Interviewer: The target is the MalQ N-terminal beta-sandwich domain-containing protein from Pasteurellaceae.

Target sequence: MKKSTQGRSLVPAQKTITHNQPLYIPLFLADPTQKKQVVWELAFEDGSRDSGKAKRNAINIPKGLPVGKHKFTIIAGEPLLSKGHKLYYCDLTVTP

Starting nanobody, numbered sequentially like the target: EVQLVESGGGLVQAGDSLRLSCTASGRTSSIYGIAWFRQAPGKEREFVSVIDAFTGSTDYADSVRGRFSISADSAKNTVYLQMNSLKPEDTAVYYCAVSDDYNIRRWRKRSAYAHWGQGTQVTVSS

Predicted complex (target, then binder):
């Protein structure tokens, strides 16, 4: 259970990058009980969405993300309706 | 390998409700999207609904939005399609399908799905 008072997160609560930078998140090694599945979602300011699977040790989304304020979510756990998966939220700002 | 078994199809009258079930077994750790498609005689298989296996977020074809509801029971590895206010044009073989990619933009497309059930017939008479 990752809602504990320890407050550890796979991602900062806020992050700012420029349009010409990739979104790079080094991953803290997953707890073995999470079964090494990490996925991510981006909800862009204009309502469009993007998503993908993380690599074992990082999320690296290529440069060129649209300028704006977006919602970035990391989901760690076992897919197919898994119990105990953990959600990590980041307010992402992309500047020119 | 993942196996998918649909059930719950049948013959009903217009206006009735019906609930389909799709139970997944085997190698289920690679399932990211779980969808229902349907195929009426002489037509291509078309998207009906999808549920995100991580977040539980749902999406629907416009033709069924507001009448159909997709849900899941993780303890049973089962996804349901609740179909209300059925119409004769809902008559089709309904297929459960799973995607092994976390690409939400593609989940409305048949090509996103590598594993399919055998289908269950739903017939809606007027």
């Amino acid at each position: 259970m990752k809602k504990s008072t320890q407050g550890r997160s796979l991602v900062p609560a806020q992050k700012t990058i420029t349009h010409n930078q990739p979104l790079y998140i080094p991953l803290f090694l997953a707890d073995p009980t999470q079964k090494k599945q990490v996925v991510w979602e981006l909800a862009f300011e204009d309502g469009s969405r993007d998503s993908g699977k993380a690599k074992r040790n990082a999320i690296n989304i290529p440069k060129g993300l649209p300028v704006g304020k977006h919602k970035f979510t990391i989901i760690a756990g076992e897919p197919l309706l898994s119990k105990g998966h953990k959600l990590y939220y980041c307010d992402l700002t992309v500047t020119p | 390998e993942v196996q998918l078994v649909e059930s719950g199809g049948g013959l009903v009258q217009a206006g009735d409700s019906l609930r389909l079930s799709c139970t997944a077994s085997g190698r289920t750790s690679s399932i990211y999207g779980i969808a229902w498609f349907r195929q009426a005689p002489g037509k291509e298989r078309e998207f009906v609904s999808v549920i995100d296996a991580f977040t539980g977020s749902t999406d629907y074809a416009d033709s069924v939005r507001g009448r159909f509801s997709i849900s899941a029971d993780s303890a049973k590895n089962t996804v349901y399609l609740q179909m209300n206010s059925l119409k004769p044009e809902d008559t089709a073989v309904y297929y459960c399908a799973v995607s092994d990619d976390y690409n939400i933009r593609r989940w409305r497309k048949r090509s996103a799905y590598a594993h399919w059930g055998q289908g269950t017939q739903v017939t809606v008479s007027s």

Designer: All structures and binding outcomes here are computed, not measured.

Interviewer: The first round changes the binder's tyrosine 32 to threonine and threonine 55 to leucine. What is the impact on binding strength?

Designer: Predicted binding falls sharply. Tyr32, in CDR1, hydrogen-bonds to the target's Gln37 and rests against Val39, Lys53 and Pro79. Thr55, in CDR2, touches the target's Ile75. The variant has no reliable placement. Threonine may be too short to replace the ring, but either mutation could be responsible.

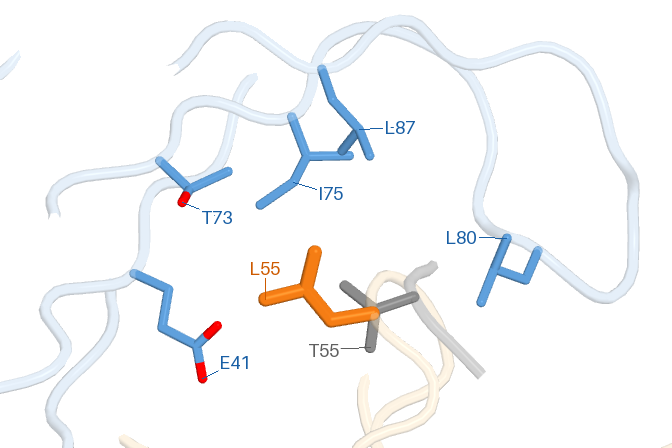
Threonine 55 to leucine near target Glu41, Thr73 and Ile75, with the old side chain gray, the new one orange and target residues blue. Here and below, any dashes link polar atoms that lie close in one sampled model; only those that persist from model to model count as bonds in the text.

Interviewer: Is aspartate 101 to serine positive, negative or null for affinity?

Designer: Negative, the prediction says, so the starting design stays. Asp101, in CDR3, only grazes the target's Lys53, yet with serine the pose becomes uncertain. The negative charge may help near that lysine, or help shape the loop.

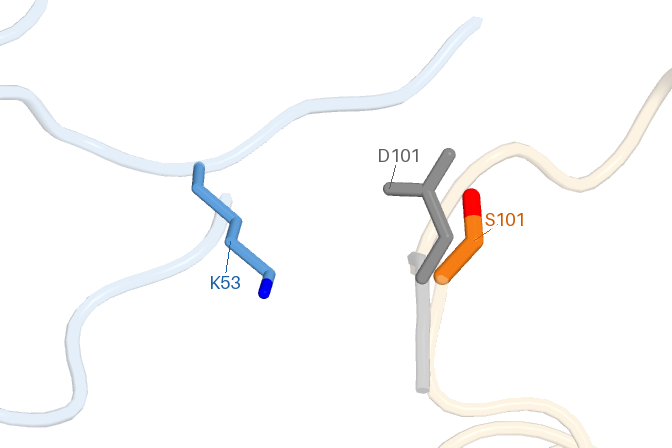
Aspartate 101 to serine beside target Lys53.

Interviewer: Which way does affinity move with isoleucine 104 to proline?

Designer: Downward, as modelled. Ile104, in CDR3, lies against the target's Glu41 and Ser51, and its backbone hydrogen-bonds to Ser51. The variant finds no dependable pose. Proline lacks a backbone NH and restricts the chain, which could disrupt that pairing.

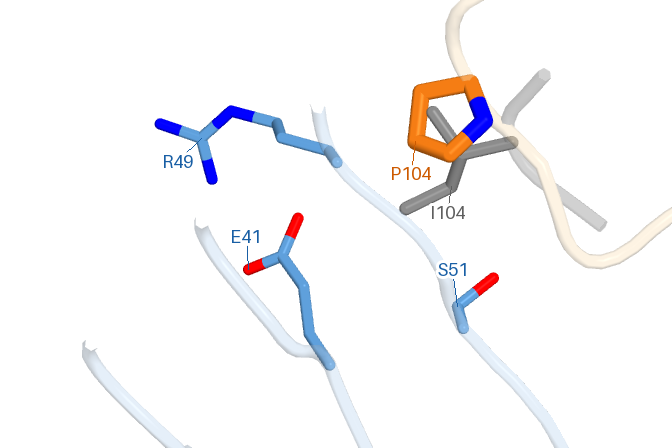
Isoleucine 104 to proline with target Glu41, Arg49 and Ser51.

Interviewer: What change is expected from isoleucine 34 to tryptophan with phenylalanine 54 to methionine?

Designer: An increase in predicted affinity, making this the running best. In CDR2, Met54 keeps phenylalanine's contacts with the target's Val39 and Ile75 and its backbone hydrogen bond to His85, but gives up Glu78 and Pro79. In CDR1, Ile34 brushed the target's Leu80 and Leu81, while Trp34 makes no consistent contact. The binder's Thr28, Tyr32 and Tyr102 also lose some packing, so the contacts don't explain the gain.

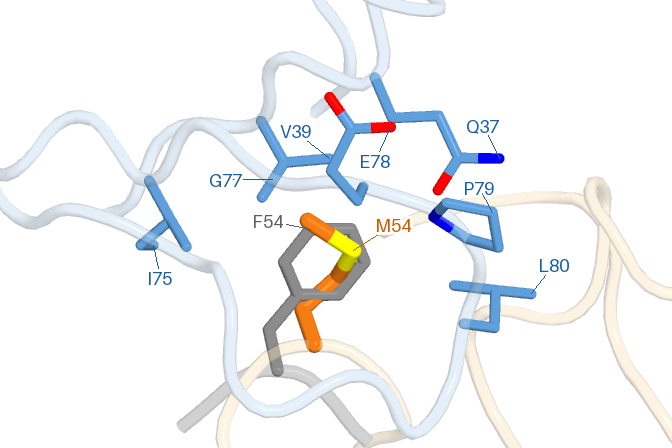
Phenylalanine 54 to methionine among target Val39, Ile75, Glu78 and Pro79.

Interviewer: How do tyrosine 32 to glutamine and tyrosine 102 to lysine affect binding?

Designer: Computed binding weakens greatly, and the pose is unresolved. Tyr32 was covering the target's Val39 and Lys53. Tyr102, in CDR3, lies across the target's Val39, Ser51 and Gly52, hydrogen-bonds to Glu41, and uses its backbone to bond with Ser51 and Gly52. Flexible polar side chains probably cover this surface poorly, though I can't divide the blame.

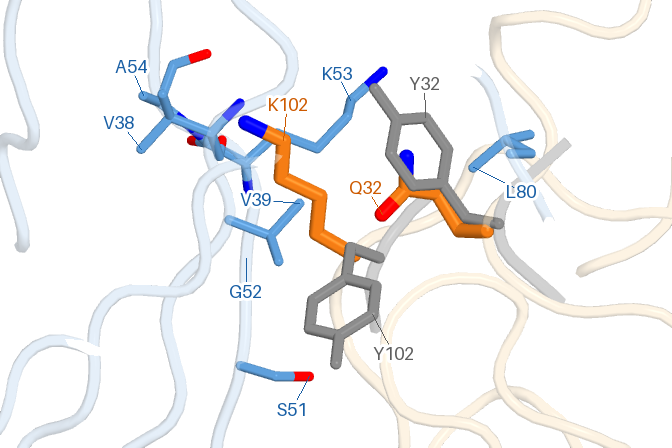
Tyrosine 102 to lysine and tyrosine 32 to glutamine, laid onto the earlier pose near target Val39, Ser51, Gly52 and Lys53.

Interviewer: How would you rate methionine 54 to glutamate with arginine 105 to lysine?

Designer: Most likely strongly negative, with no trustworthy model of the complex. Glutamate would put a charge where Met54 meets the target's hydrophobic Val39 and Ile75. That seems the likelier problem, but the CDR3 mutation could also disturb Arg105's packing against the target's Arg49.

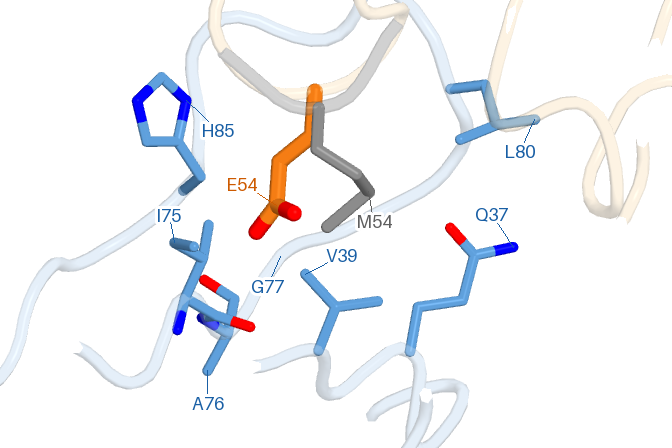
Methionine 54 to glutamate, laid onto the earlier pose near target Val39, Ile75 and His85.

Interviewer: Where does affinity go with aspartate 101 to arginine and tyrosine 102 to phenylalanine?

Designer: Steeply downward in the prediction, and the binder has no clear placement. Arginine brings a positive charge near the target's Lys53. Phenylalanine keeps the ring but lacks the hydroxyl that can bond to the target's Glu41. Either could be costly.

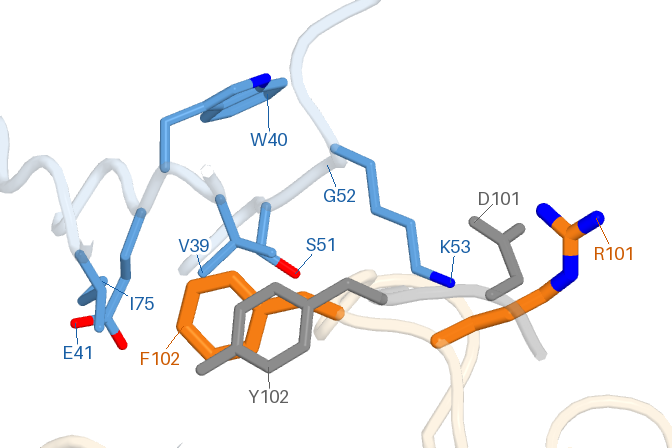
Tyrosine 102 to phenylalanine and aspartate 101 to arginine near target Val39, Glu41 and Lys53.

Interviewer: What do you expect from tyrosine 32 to glutamate plus alanine 53 to tryptophan?

Designer: A large predicted decrease, again without a credible pose. Glutamate might complement the target's Lys53, but it would make a poor cover for Val39. The binder's Ala53, in CDR2, pairs backbone to backbone with the target's Leu81, and tryptophan may be too bulky for so close an approach.

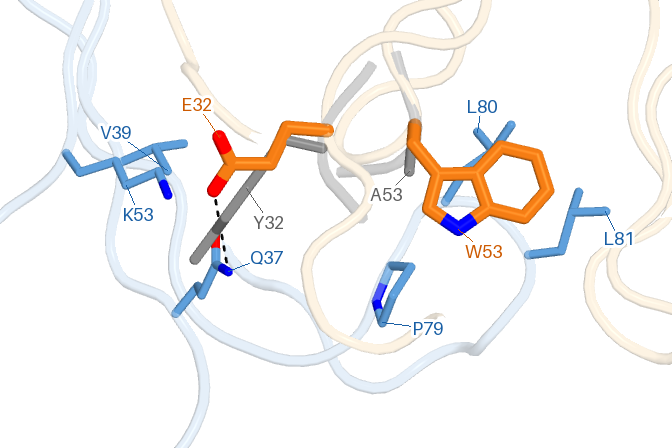
Tyrosine 32 to glutamate and alanine 53 to tryptophan near target Val39, Lys53, Leu80 and Leu81.

Interviewer: What is the impact of aspartate 100 to glutamate and arginine 105 to glutamine?

Designer: Modelled binding strength drops a long way, and the binder shifts. In CDR3, Asp100's backbone hydrogen bond to the target's Lys53 disappears, with Glu100 making no lasting contact. Gln105 bonds to the backbone of the target's Arg49, where arginine had packed, and the binder's Asp52 gains a salt bridge to Arg49. But the binder's Ile31 leaves the target's Leu80, and Ala53 loses its bond to Leu81. The new contacts apparently don't make up for the lost ones.

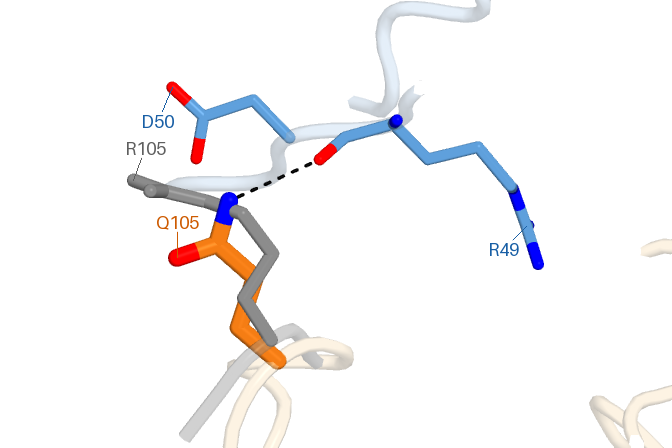
Arginine 105 to glutamine beside target Arg49 and Asp50.

Interviewer: Positive, negative or null for serine 30 to histidine with tyrosine 102 to arginine?

Designer: Heavily negative, by the prediction, with the pose in doubt. Ser30, in CDR1, had no regular target contact, so suspicion falls on replacing Tyr102, though the mutations aren't separated. Arginine could in principle pair with the target's Glu41, but may not lie over Val39 and Gly52 as the ring does.

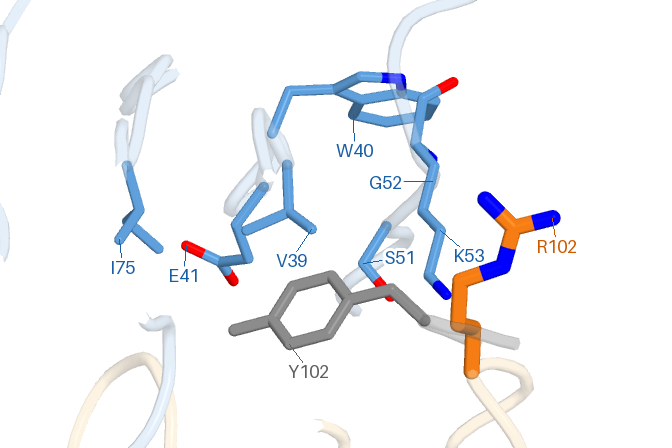
Tyrosine 102 to arginine near target Val39, Glu41, Gly52 and Lys53.

Interviewer: Which direction does affinity take with threonine 28 to valine and asparagine 103 to tyrosine?

Designer: Upward, as computed, and both join the running best. In CDR1, Thr28 only skimmed the target's Leu80, whereas Val28 settles against it. In CDR3, Asn103 hardly reached the target's Ser51, whereas Tyr103 covers Ser51 and Gly52. Valine suits a leucine neighbour, and glycine leaves room for a flat ring, so either or both may help.

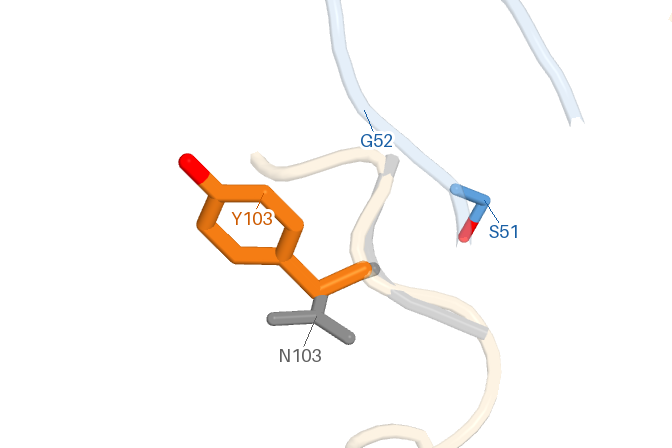
Asparagine 103 to tyrosine beside target Ser51 and Gly52.

Interviewer: What is the expected change for tyrosine 32 to leucine?

Designer: A predicted increase, giving a new running best. Leucine forfeits the hydrogen bond to the target's Gln37 but still contacts Gln37, Val39 and Lys53. The binder's Ser29, Ala53 and Met54 gain contact with the target's Lys35, Pro79 and Ala76, respectively, while Ala53's bond to Leu81 and Ile104's contact with Glu41 go. I infer that this position needs hydrophobic bulk more than a hydrogen bond, which fits the earlier losses in variants carrying threonine, glutamine or glutamate.

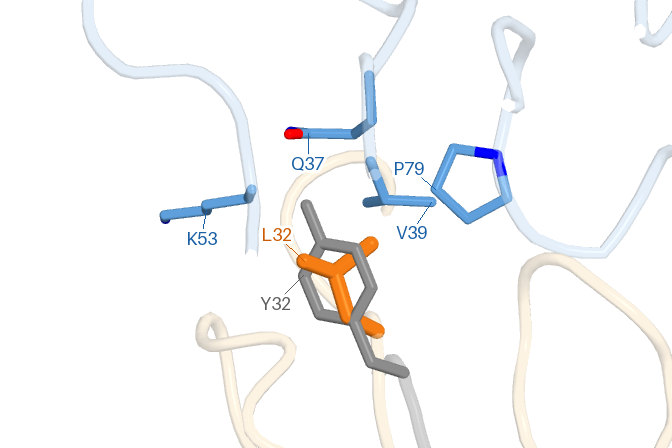
Tyrosine 32 to leucine among target Gln37, Val39, Lys53 and Pro79.

Interviewer: What does aspartate 101 to glutamate do to binding strength?

Designer: Predicted binding is essentially unaffected, so the running best keeps aspartate. Both residues just brush the target's Lys53. Alongside the serine and arginine variants, this suggests that negative charge matters more than length.

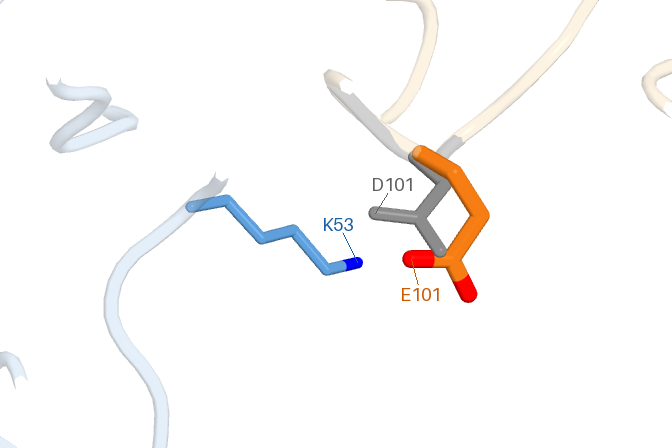
Aspartate 101 to glutamate beside target Lys53.

Interviewer: How do you rate tyrosine 102 to aspartate?

Designer: Strongly negative, most likely, and no convincing pose emerges. This mutation comes alone, so it shows the importance of Tyr102 directly. Aspartate removes the ring from the target's Val39, Ser51, Gly52 and Lys53, and probably sets a like charge near its former hydrogen-bond partner, Glu41.

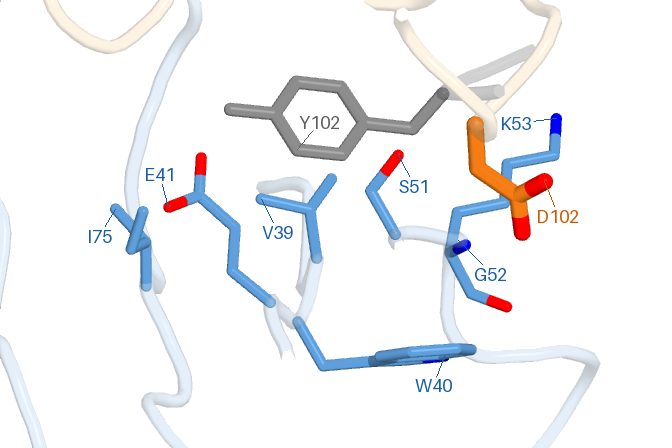
Tyrosine 102 to aspartate, laid onto the earlier pose near target Val39, Glu41, Ser51 and Gly52.

Interviewer: Which way does affinity go with methionine 54 to phenylalanine?

Designer: Downward, in the model. Restoring phenylalanine keeps contact with the target's Gln37, Val39, Ile75, Gly77, Pro79 and His85, but loses Ala76 and the backbone hydrogen bond to His85. The binder's Leu32 gains contact with Pro79. Flexible methionine seems to fit this hollow better than a rigid ring, and may have contributed when it arrived with Trp34.

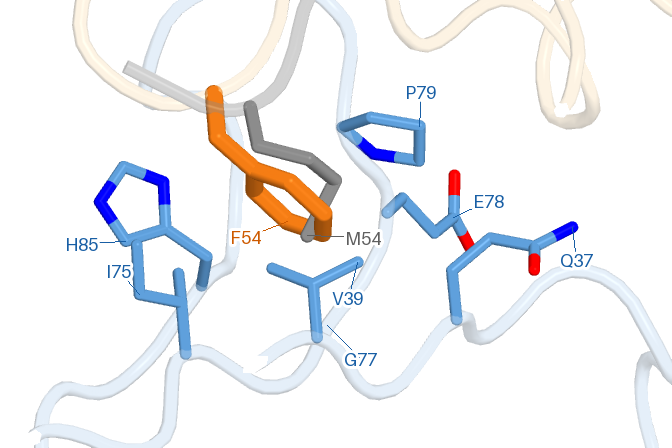
Methionine 54 to phenylalanine among target Val39, Ile75, Gly77 and His85.

Interviewer: What change do you expect from alanine 53 to valine with isoleucine 104 to histidine?

Designer: A decrease in computed affinity. Ala53 touches the target's Pro79 and Leu80 and pairs with Leu80's backbone. Val53 sits against Leu80 and Leu81, pairing with Leu81 instead. His104 keeps isoleucine's contacts with the target's Ser51 and adds Glu41. The binder's Val28, Thr55 and Arg105 gain contacts, while Met54 loses the target's Gly77. Valine may nudge CDR2 out of place, but the contacts don't clearly explain the decline.

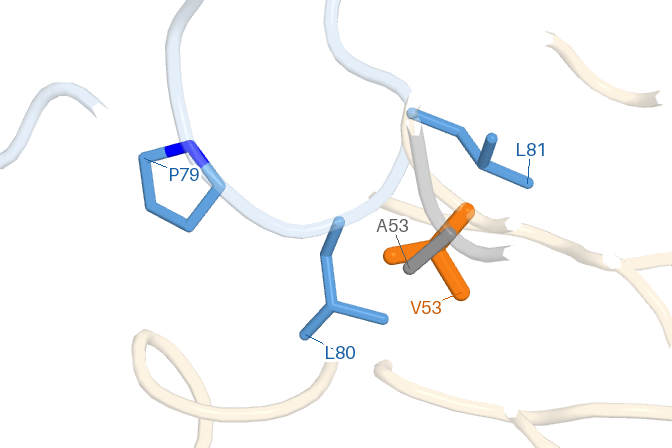
Alanine 53 to valine beside target Pro79, Leu80 and Leu81.

Interviewer: Which design comes out best overall?

Designer: The one carrying Val28, Leu32, Trp34, Met54 and Tyr103. It is predicted to bind far better than the start, with a confidently modelled interface in which Trp34 now touches the target's Leu80.

Final sequence: EVQLVESGGGLVQAGDSLRLSCTASGRVSSILGWAWFRQAPGKEREFVSVIDAMTGSTDYADSVRGRFSISADSAKNTVYLQMNSLKPEDTAVYYCAVSDDYYIRRWRKRSAYAHWGQGTQVTVSS

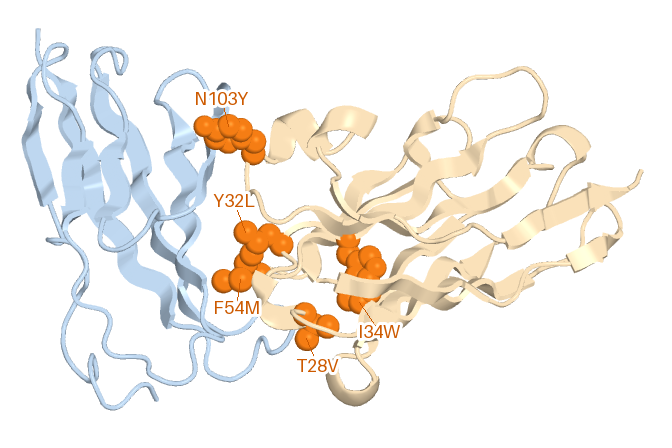
The final complex, with the target pale blue, the binder pale orange and side chains that differ from the start as orange spheres.

Interviewer: What does this target want from a binder?

Designer: The predictions favor hydrophobic cover around the target's Val39 and Ile75, with leucine at binder position 32 and methionine at 54. They favor a small residue at binder position 53, close to the target's Pro79 and Leu80, although larger ones appeared only in paired mutations.

In CDR3, they favor tyrosine at 102 above all, reaching the target's Glu41 while the binder's backbone at 100, 102 and 104 bonds along the target's Ser51 to Lys53 strand. An acidic residue is preferred at binder position 101. Tyr103 over the target's Gly52 also looks useful, though it shares its gain with Val28.

They argue against replacing the binder's Tyr102, putting proline at 104 or removing the charge at 101. On evidence from paired mutations, they also disfavor small polar or charged side chains at 32 and a charge at 54.